Nanobody designs against a polyketide cyclase from Eubacteriales

Target, the polyketide cyclase: MESMQKEIAKAFLQGVVTDKVREVYDLYTLPDFKHHNGFFSGDRESLLQGMIQSNEMFPNKKLTIKLAVAESPYVTVFSHVQITEGKEAAVVHIYRFKGEKIAEMWDISQEVSKDSPNKNGVF

Starting binder, a 123-residue nanobody (VHH): DVQLVESGGGLVQPGGSLRLSCAASGRIFILDEIGWFRQAPGKEREFIGAINWGNDKTYYALSEYGRFTISRDNSKNTLYLQMNSLRPEDTAVYYCAAFRFIVSPFFAFRAYWGQGTLVTVSS

Predicted complex (target, then binder):
């Protein structure tokens, strides 16, 4: 269960930054999926529309998973996202599963900055 | 409730220069970034570059845009695109867009678009 949930979370994240976003969203999330991103209404559709708009605006995003850990029903994924040249972030997503479907999501992020005093970087 | 108006387009000879302006008004404080896009006839809209509204840091897509420089005048809420060494391939409608980066999963959201200004580069 935990291994499958981790693989689903990774597949979801890789898919939602592409033109397959509606397909993977519909495949992997529950009808009553909710999220806690403070820039959207917490409902399923508002986040989906935001992701679609973003992928149209920036179609060549690169998402690289750095770490995934699971303690059922939760999966946490730490990733690097390059939106476009010069715009990158480190992100943590937390997913709560019901079986093999995503029921709930939290996200926290930090932009990658070249002028950071931290020589270890964000990864 | 964000309004963007582009100006400064027109006809220019190859090798020439042109400065576009984008005047922003309304609730601009709710947005992170403002940037430039272009769309040539029969092509997809392309990202050129953007500036972060809070710290004035700029970033650009693709090295072929090295001839272009983005700046702003904070006192007038105006974004500029300086285009040098213009070529016929730069002929396009140029748009400014204001957007907020939402980092789940790492995208621009709530884009507000201007109506565009035409740049024609020809002999």
């Amino acid at each position: 269960m935990e291994s499958m949930q981790k693989e689903i979370a990774k597949a979801f994240l890789q898919g939602v930054v592409t033109d397959k976003v509606r397909e993977v969203y519909d495949l992997y999330t529950l009808p009553d999926f909710k999220h806690h991103n403070g820039f959207f209404s917490g409902d399923r559709e508002s986040l989906l529309q935001g992701m679609i708009q973003s992928n149209e605006m920036f179609p060549n995003k690169k998402l690289t998973i750095k770490l995934a850990v699971a303690e059922s029903p939760y999966v946490t994924v730490f990733s690097h996202v390059q939106i476009t040249e010069g715009k990158e972030a480190a992100v943590v997503h937390i997913y709560r599963f019901k079986g093999e479907k995503i029921a709930e999501m939290w996200d926290i992020s930090q932009e990658v900055s070249k002028d950071s005093p931290n020589k270890n970087g964000v990864f | 409730d964000v309004q963007l108006v582009e100006s400064g387009g027109g006809l220019v000879q190859p090798g020439g220069s042109l400065r576009l302006s984008c005047a922003a008004s309304g609730r601009i404080f709710i947005l992170d970034e403002i940037g430039w896009f272009r769309q040539a006839p029969g092509k997809e809209r392309e990202f050129i570059g953007a500036i972060n509204w809070g710290n004035d840091k700029t970033y650009y897509a693709l090295s072929e845009y090295g001839r272009f420089t983005i700046s702003r005048d904070n006192s007038k809420n105006t974004l500029y695109l300086q285009m040098n060494s213009l070529r016929p391939e730069d002929t396009a409608v140029y748009y400014c867009a204001a957007f907020r980066f939402i980092v789940s999963p790492f995208f621009a959201f709530r884009a507000y678009w201007g109506q565009g200004t035409l740049v024609t580069v020809s002999s």

The site combined helix, strand and loop residues of the target. At the start, the binder's CDR3 lay against target F39, F40, M57, F58 and I83 and reached strand residues D107 and S109. Binder framework residues F37, F47 and W113 gathered around target M57 and F58, while binder E33 and K57 formed salt bridges with target K87 and D115, respectively. Numbering is sequential along each chain, not by an antibody scheme.

All structures and effects described here were computed, and remain plausible predictions unchecked by experiment. Each design was made from the best one so far, called the baseline, and compared with it.

1. Relative to the baseline, F101S/I102R did not appreciably alter the predicted association with the target. Binder F101 had rested against target F58, I83 and K87, and I102 against target F39 and F40. The serine only grazed target K87, and the arginine target S109. The pose shifted, bringing binder V103 onto target F39 and binder F107 onto target L13 and V17, which may have offset the lost hydrophobic contact. The starting design remained the baseline.

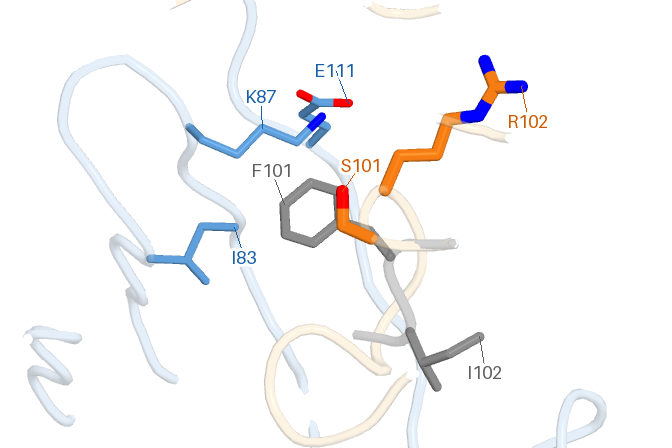
F101S/I102R near target I83, K87 and E111, with the old binder laid onto the new pose, old side chains in gray, new ones in orange and target residues in blue. Dashes in these pictures mark polar contacts in a single prediction; the text counts only contacts that most of the models share.

2. Change: Y59A/A111I. Predicted effect on the binder's hold on the target: far looser. Binder Y59 in CDR2 had leaned on target K87, and A111 in CDR3 on target M57. The mutant could not be placed reliably on the target, so there were no new contacts to explain the loss or assign it to either mutation. Both were dropped.

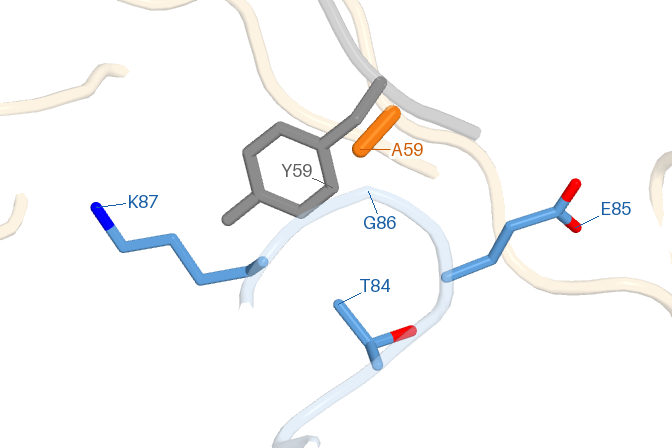
Y59A beside target T84, E85, G86 and K87.

3. P105S/F107A was computed against the baseline, and the outcome was positive for binding. Both original CDR3 residues had made only glancing contact. Binder A107 settled against target F40, G50 and M51, while S105 sat loosely near target N37 and D107. Binder F101 also traded target K87 for S54 and K61. Removing a bulky ring, a rigid proline or both may have let the loop seat more closely. The pair was carried forward as the new baseline.

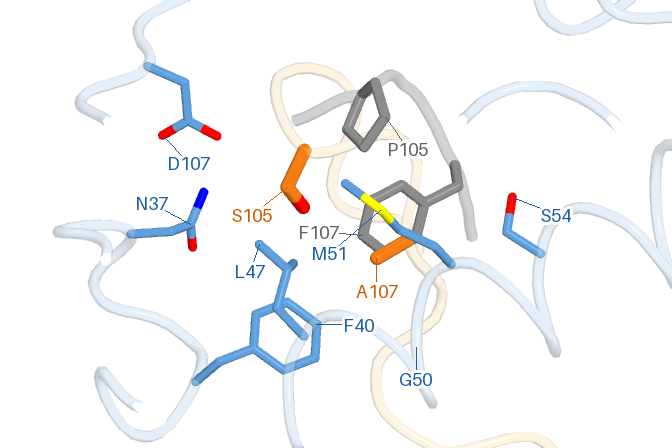
P105S/F107A among target N37, F40, L47, G50, M51, S54 and D107.

4. The A108V mutation seemed to help predicted binding greatly. Binder A108 had touched target Q53 and S54 and shared a main-chain hydrogen bond with target G50. Valine preserved all of this and also reached target M57. Its added methyl groups probably filled a nonpolar gap along the helix without disturbing the backbone. A108V joined P105S/F107A in the baseline.

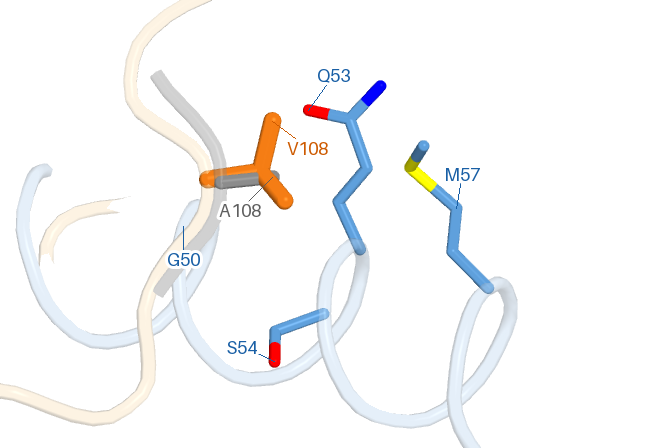
A108V with target G50, Q53, S54 and M57.

5. Against the baseline, the S104A variant roughly tied on predicted affinity. Alanine gave up the serine's hydrogen bond to target N37 but kept the backbone bond to target H93 and the contacts with target D107, I108 and S109. Binder S105 now hydrogen-bonded to target N37 and D107, perhaps standing in for the missing hydroxyl. The mutation was not kept.

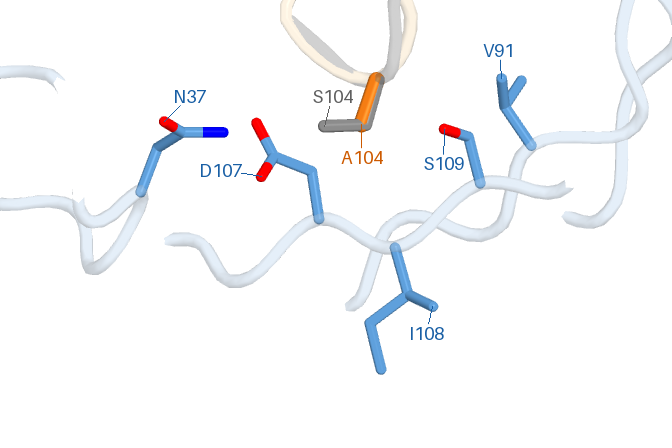
S104A with target N37, V91, D107, I108 and S109.

6. Computed for S105R: weaker binding to the target. Where serine had only brushed the surface, arginine formed a salt bridge with target D107 and hydrogen bonds to target H35 and the H36 backbone. However, neighboring binder S104 lost its bond to target N37 and its contacts with target I108 and S109. Accommodating a long, charged side chain apparently cost more than the new bonds returned. The baseline kept S105.

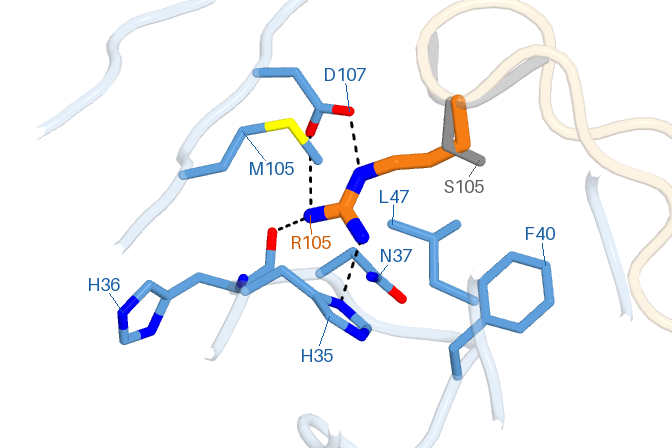
S105R among target H35, H36, N37, F40, L47, M105 and D107.

7. Relative to the baseline, S105Q left the modelled association essentially unchanged. Glutamine made fuller contact than serine with target N37, L47 and M105, and hydrogen-bonded to target D107. Binder F106 gained target K61, while binder S104 lost target I108. The gains and losses seemed to cancel, and the baseline stood.

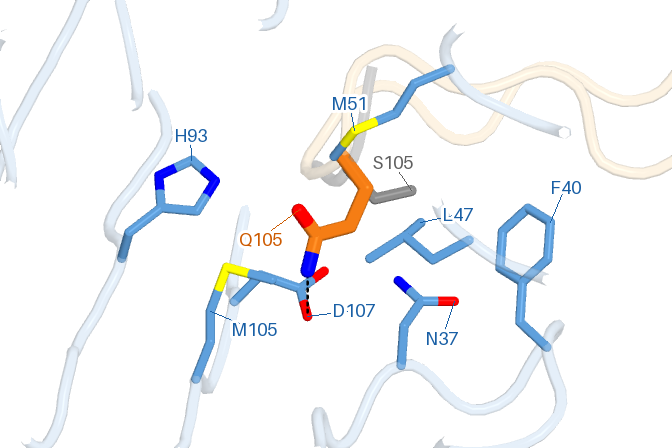
S105Q among target N37, L47, M105 and D107.

8. Change: S105W. Expected effect on the binder's hold: looser. Tryptophan extended beyond the serine's reach to target F12, H93, Y95 and M105, and hydrogen-bonded to target D107. As with arginine, binder S104 came away from target I108 and S109, and binder F101 also lost target S54. This suggested that very large residues here filled space at their neighbors' expense. S105W was discarded.

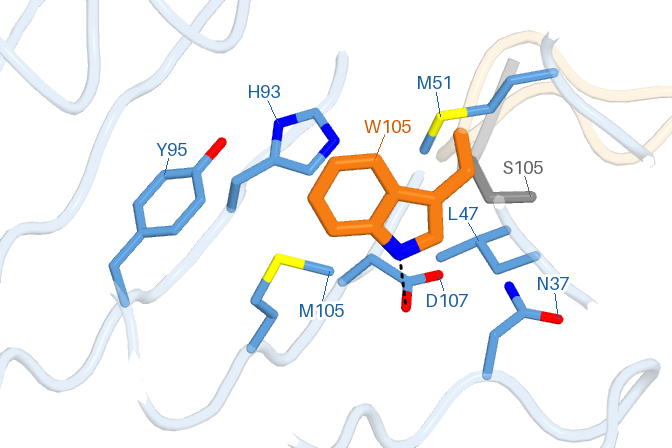
S105W among target N37, L47, M51, H93, Y95, M105 and D107.

9. Computed against the baseline, I102S/F106M came out negative for binding. Binder F106 had occupied a largely hydrophobic pocket of target L13, V16, V17, L63, V81, V91 and H93. Methionine retained only V17, L63 and V81 of these, along with the backbone bond to target S54. Binder S102 gained a hydrogen bond to target N37 but lost the isoleucine's contact with target F40. Either loss of nonpolar contact could have been responsible, and neither mutation was kept.

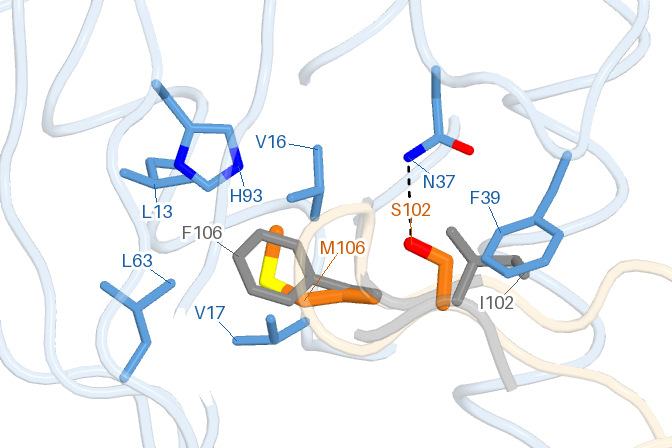
I102S/F106M with target L13, V16, V17, N37, F39, L63 and H93.

10. The W53L/R100L pair seemed to hurt predicted binding. Binder position 53 in CDR2 had no consistent target contact as either residue, and L100 lay against target F39 as arginine had. Binder S105 even gained hydrogen bonds to target N37 and D107. The contacts did not explain the decline, and the pair was dropped.

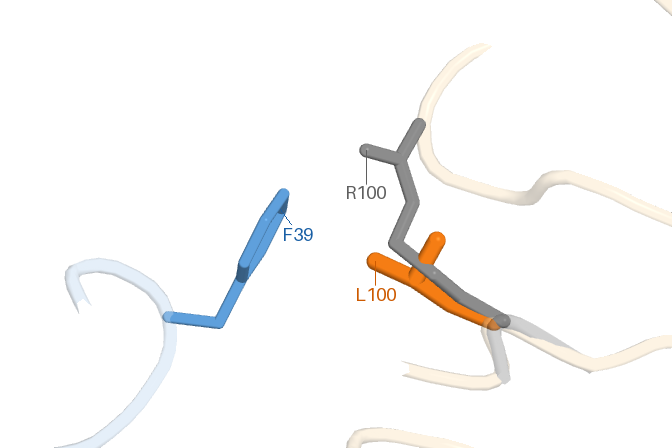
R100L next to target F39.

11. Against the baseline, the F99D variant lost heavily on predicted affinity. Binder F99 had covered target M57 and F58, whereas aspartate reached only M57. The mutation removed an aromatic contact and put a charge against a hydrophobic patch, where shedding water was probably costly. F99 stayed.

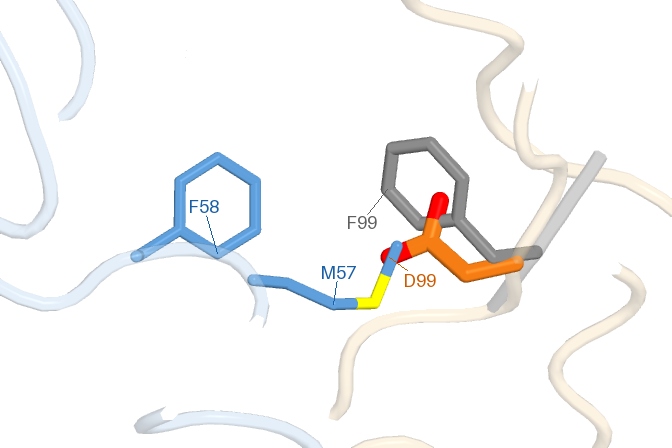
F99D beside target M57 and F58.

12. Computed for S105I: about the same binding to the target. Isoleucine sat more firmly than serine against target N37, F40, L47 and D107. In exchange, binder I102 lost target F40, and binder S104 lost its bond to target N37 and its contact with target I108. As with glutamine, binder S104 still touched target S109, which may have distinguished these tolerated residues from arginine and tryptophan. The baseline was unchanged.

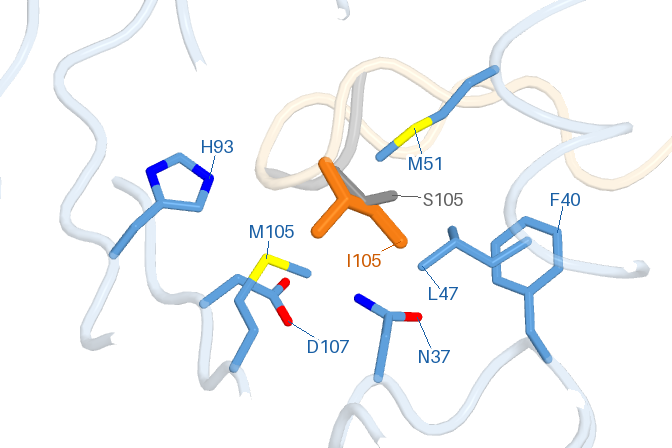
S105I among target N37, F40, L47 and D107.

13. Relative to the baseline, E33D/S104A made no clear difference to the predicted association. The shorter acid at binder position 33 in CDR1 still formed the salt bridge with target K87. Binder A104 behaved as in design 5, losing the bond to target N37 while binder S105 picked up bonds to target N37 and D107. Both mutations appeared to be tolerated, but neither was carried forward.

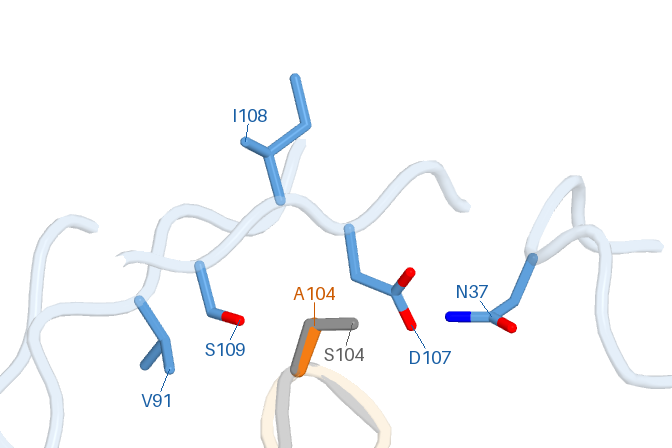
S104A with target N37, V91, D107, I108 and S109.

14. Change: A107I. Effect on the binder's modelled hold: much looser. Isoleucine touched target F40, G50 and M51, just as alanine had. However, binder V108 lost its main-chain hydrogen bond with target G50 and its contact with target Q53, and binder F101 lost target S54. The extra bulk probably propped the loop away from the helix, consistent with the gain when phenylalanine was removed here as part of design 3. A107 was retained.

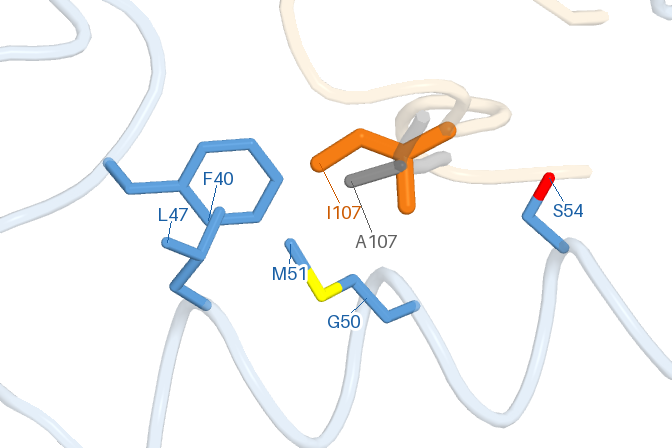
A107I with target F40, L47, G50, M51 and S54.

15. A111L was computed against the baseline, and the outcome was flat for binding. Leucine made proper contact with target Q53 and M57, which alanine had only skimmed. Meanwhile, binder V108 lost target Q53, binder W113 lost target M57, and binder Y59 lost target G86. Leucine seemed mostly to take over surface that was already covered, and it was not adopted.

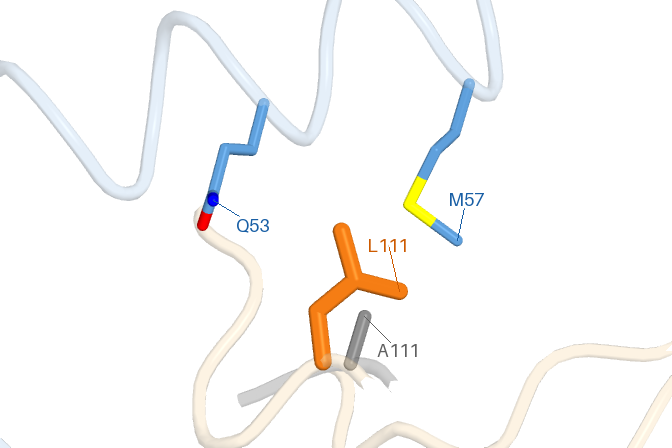
A111L beside target Q53 and M57.

16. The F99I/S104F pair seemed to hurt predicted binding badly. Binder I99 kept target M57 but lost F58, as aspartate had. Binder F104 kept the backbone bond to target H93 and reached target F39, but lost the hydrogen bond to target N37 and the contact with target I108. Binder F106 also slipped off target V91. Poorer coverage at position 99 and crowding at 104 were both plausible causes, which this design could not separate. Both mutations were dropped.

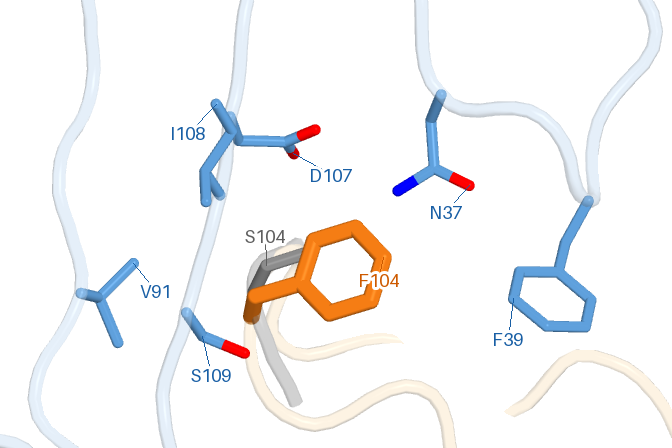
S104F among target N37, F39, V91, D107, I108 and S109.

17. Against the baseline, the S104Y variant lost by a wide margin on predicted affinity. Tyrosine gave up the serine's hydrogen bonds to target N37 and H93 and its contact with target I108. It lay against target V91, which binder F106 no longer reached. Since alanine had been tolerated here, ring bulk was a likelier cause than loss of the serine hydroxyl. S104 stayed.

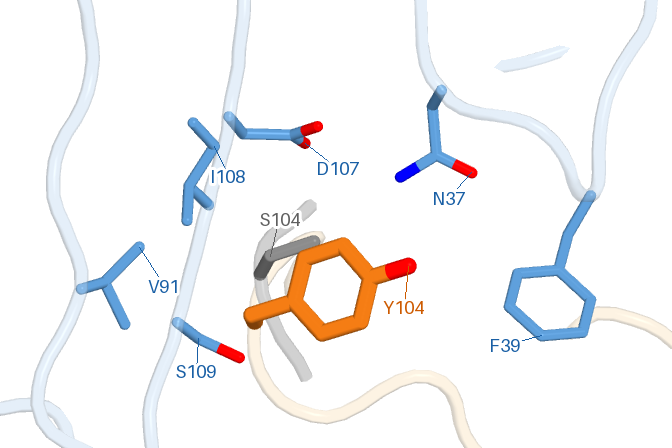
S104Y among target N37, F39, V91, D107, I108 and S109.

The best design overall was design 4, carrying P105S/F107A/A108V. It was predicted to bind far better than the starting nanobody, and its interface was modelled with confidence.

Final sequence: DVQLVESGGGLVQPGGSLRLSCAASGRIFILDEIGWFRQAPGKEREFIGAINWGNDKTYYALSEYGRFTISRDNSKNTLYLQMNSLRPEDTAVYYCAAFRFIVSSFAVFRAYWGQGTLVTVSS

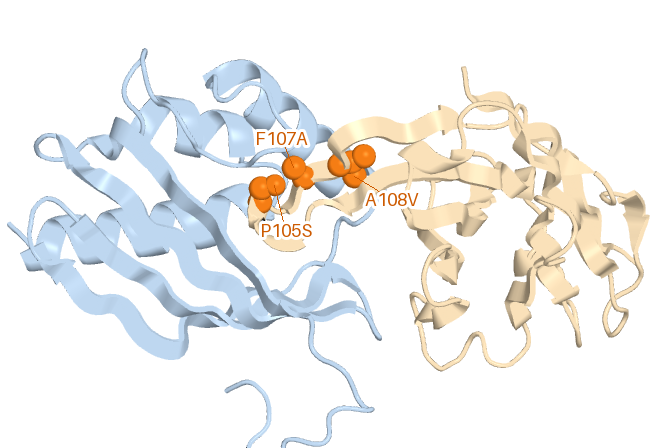
The whole final complex, with the target in pale blue, the binder in pale orange and the P105S/F107A/A108V side chains as orange spheres.

For this target, the predictions favored a closely seated CDR3 with large hydrophobic residues at particular positions. Binder F106 filled the pocket around target L13, V17, L63 and V91, F99 covered target M57 and F58, and I102 and F109 covered target F39 and F40. The case for F99 included a single mutation, whereas F106 and I102 were changed only in pairs. Binder F101, Y59, the framework aromatics and an acid at position 33 facing target K87 supplied further contacts, though their individual worth was not established.

Along the target helix, the predictions favored alanine at binder position 107 and valine at 108, a combination that reached target M57 while preserving the main-chain bond to target G50. Binder position 104 suited serine or alanine, and 105 accepted serine, glutamine or isoleucine. They disfavored aspartate at 99, an aromatic ring at 104, arginine or tryptophan at 105, and added bulk at 107. Larger side chains brought no predicted gain when their new contacts displaced those of neighboring residues.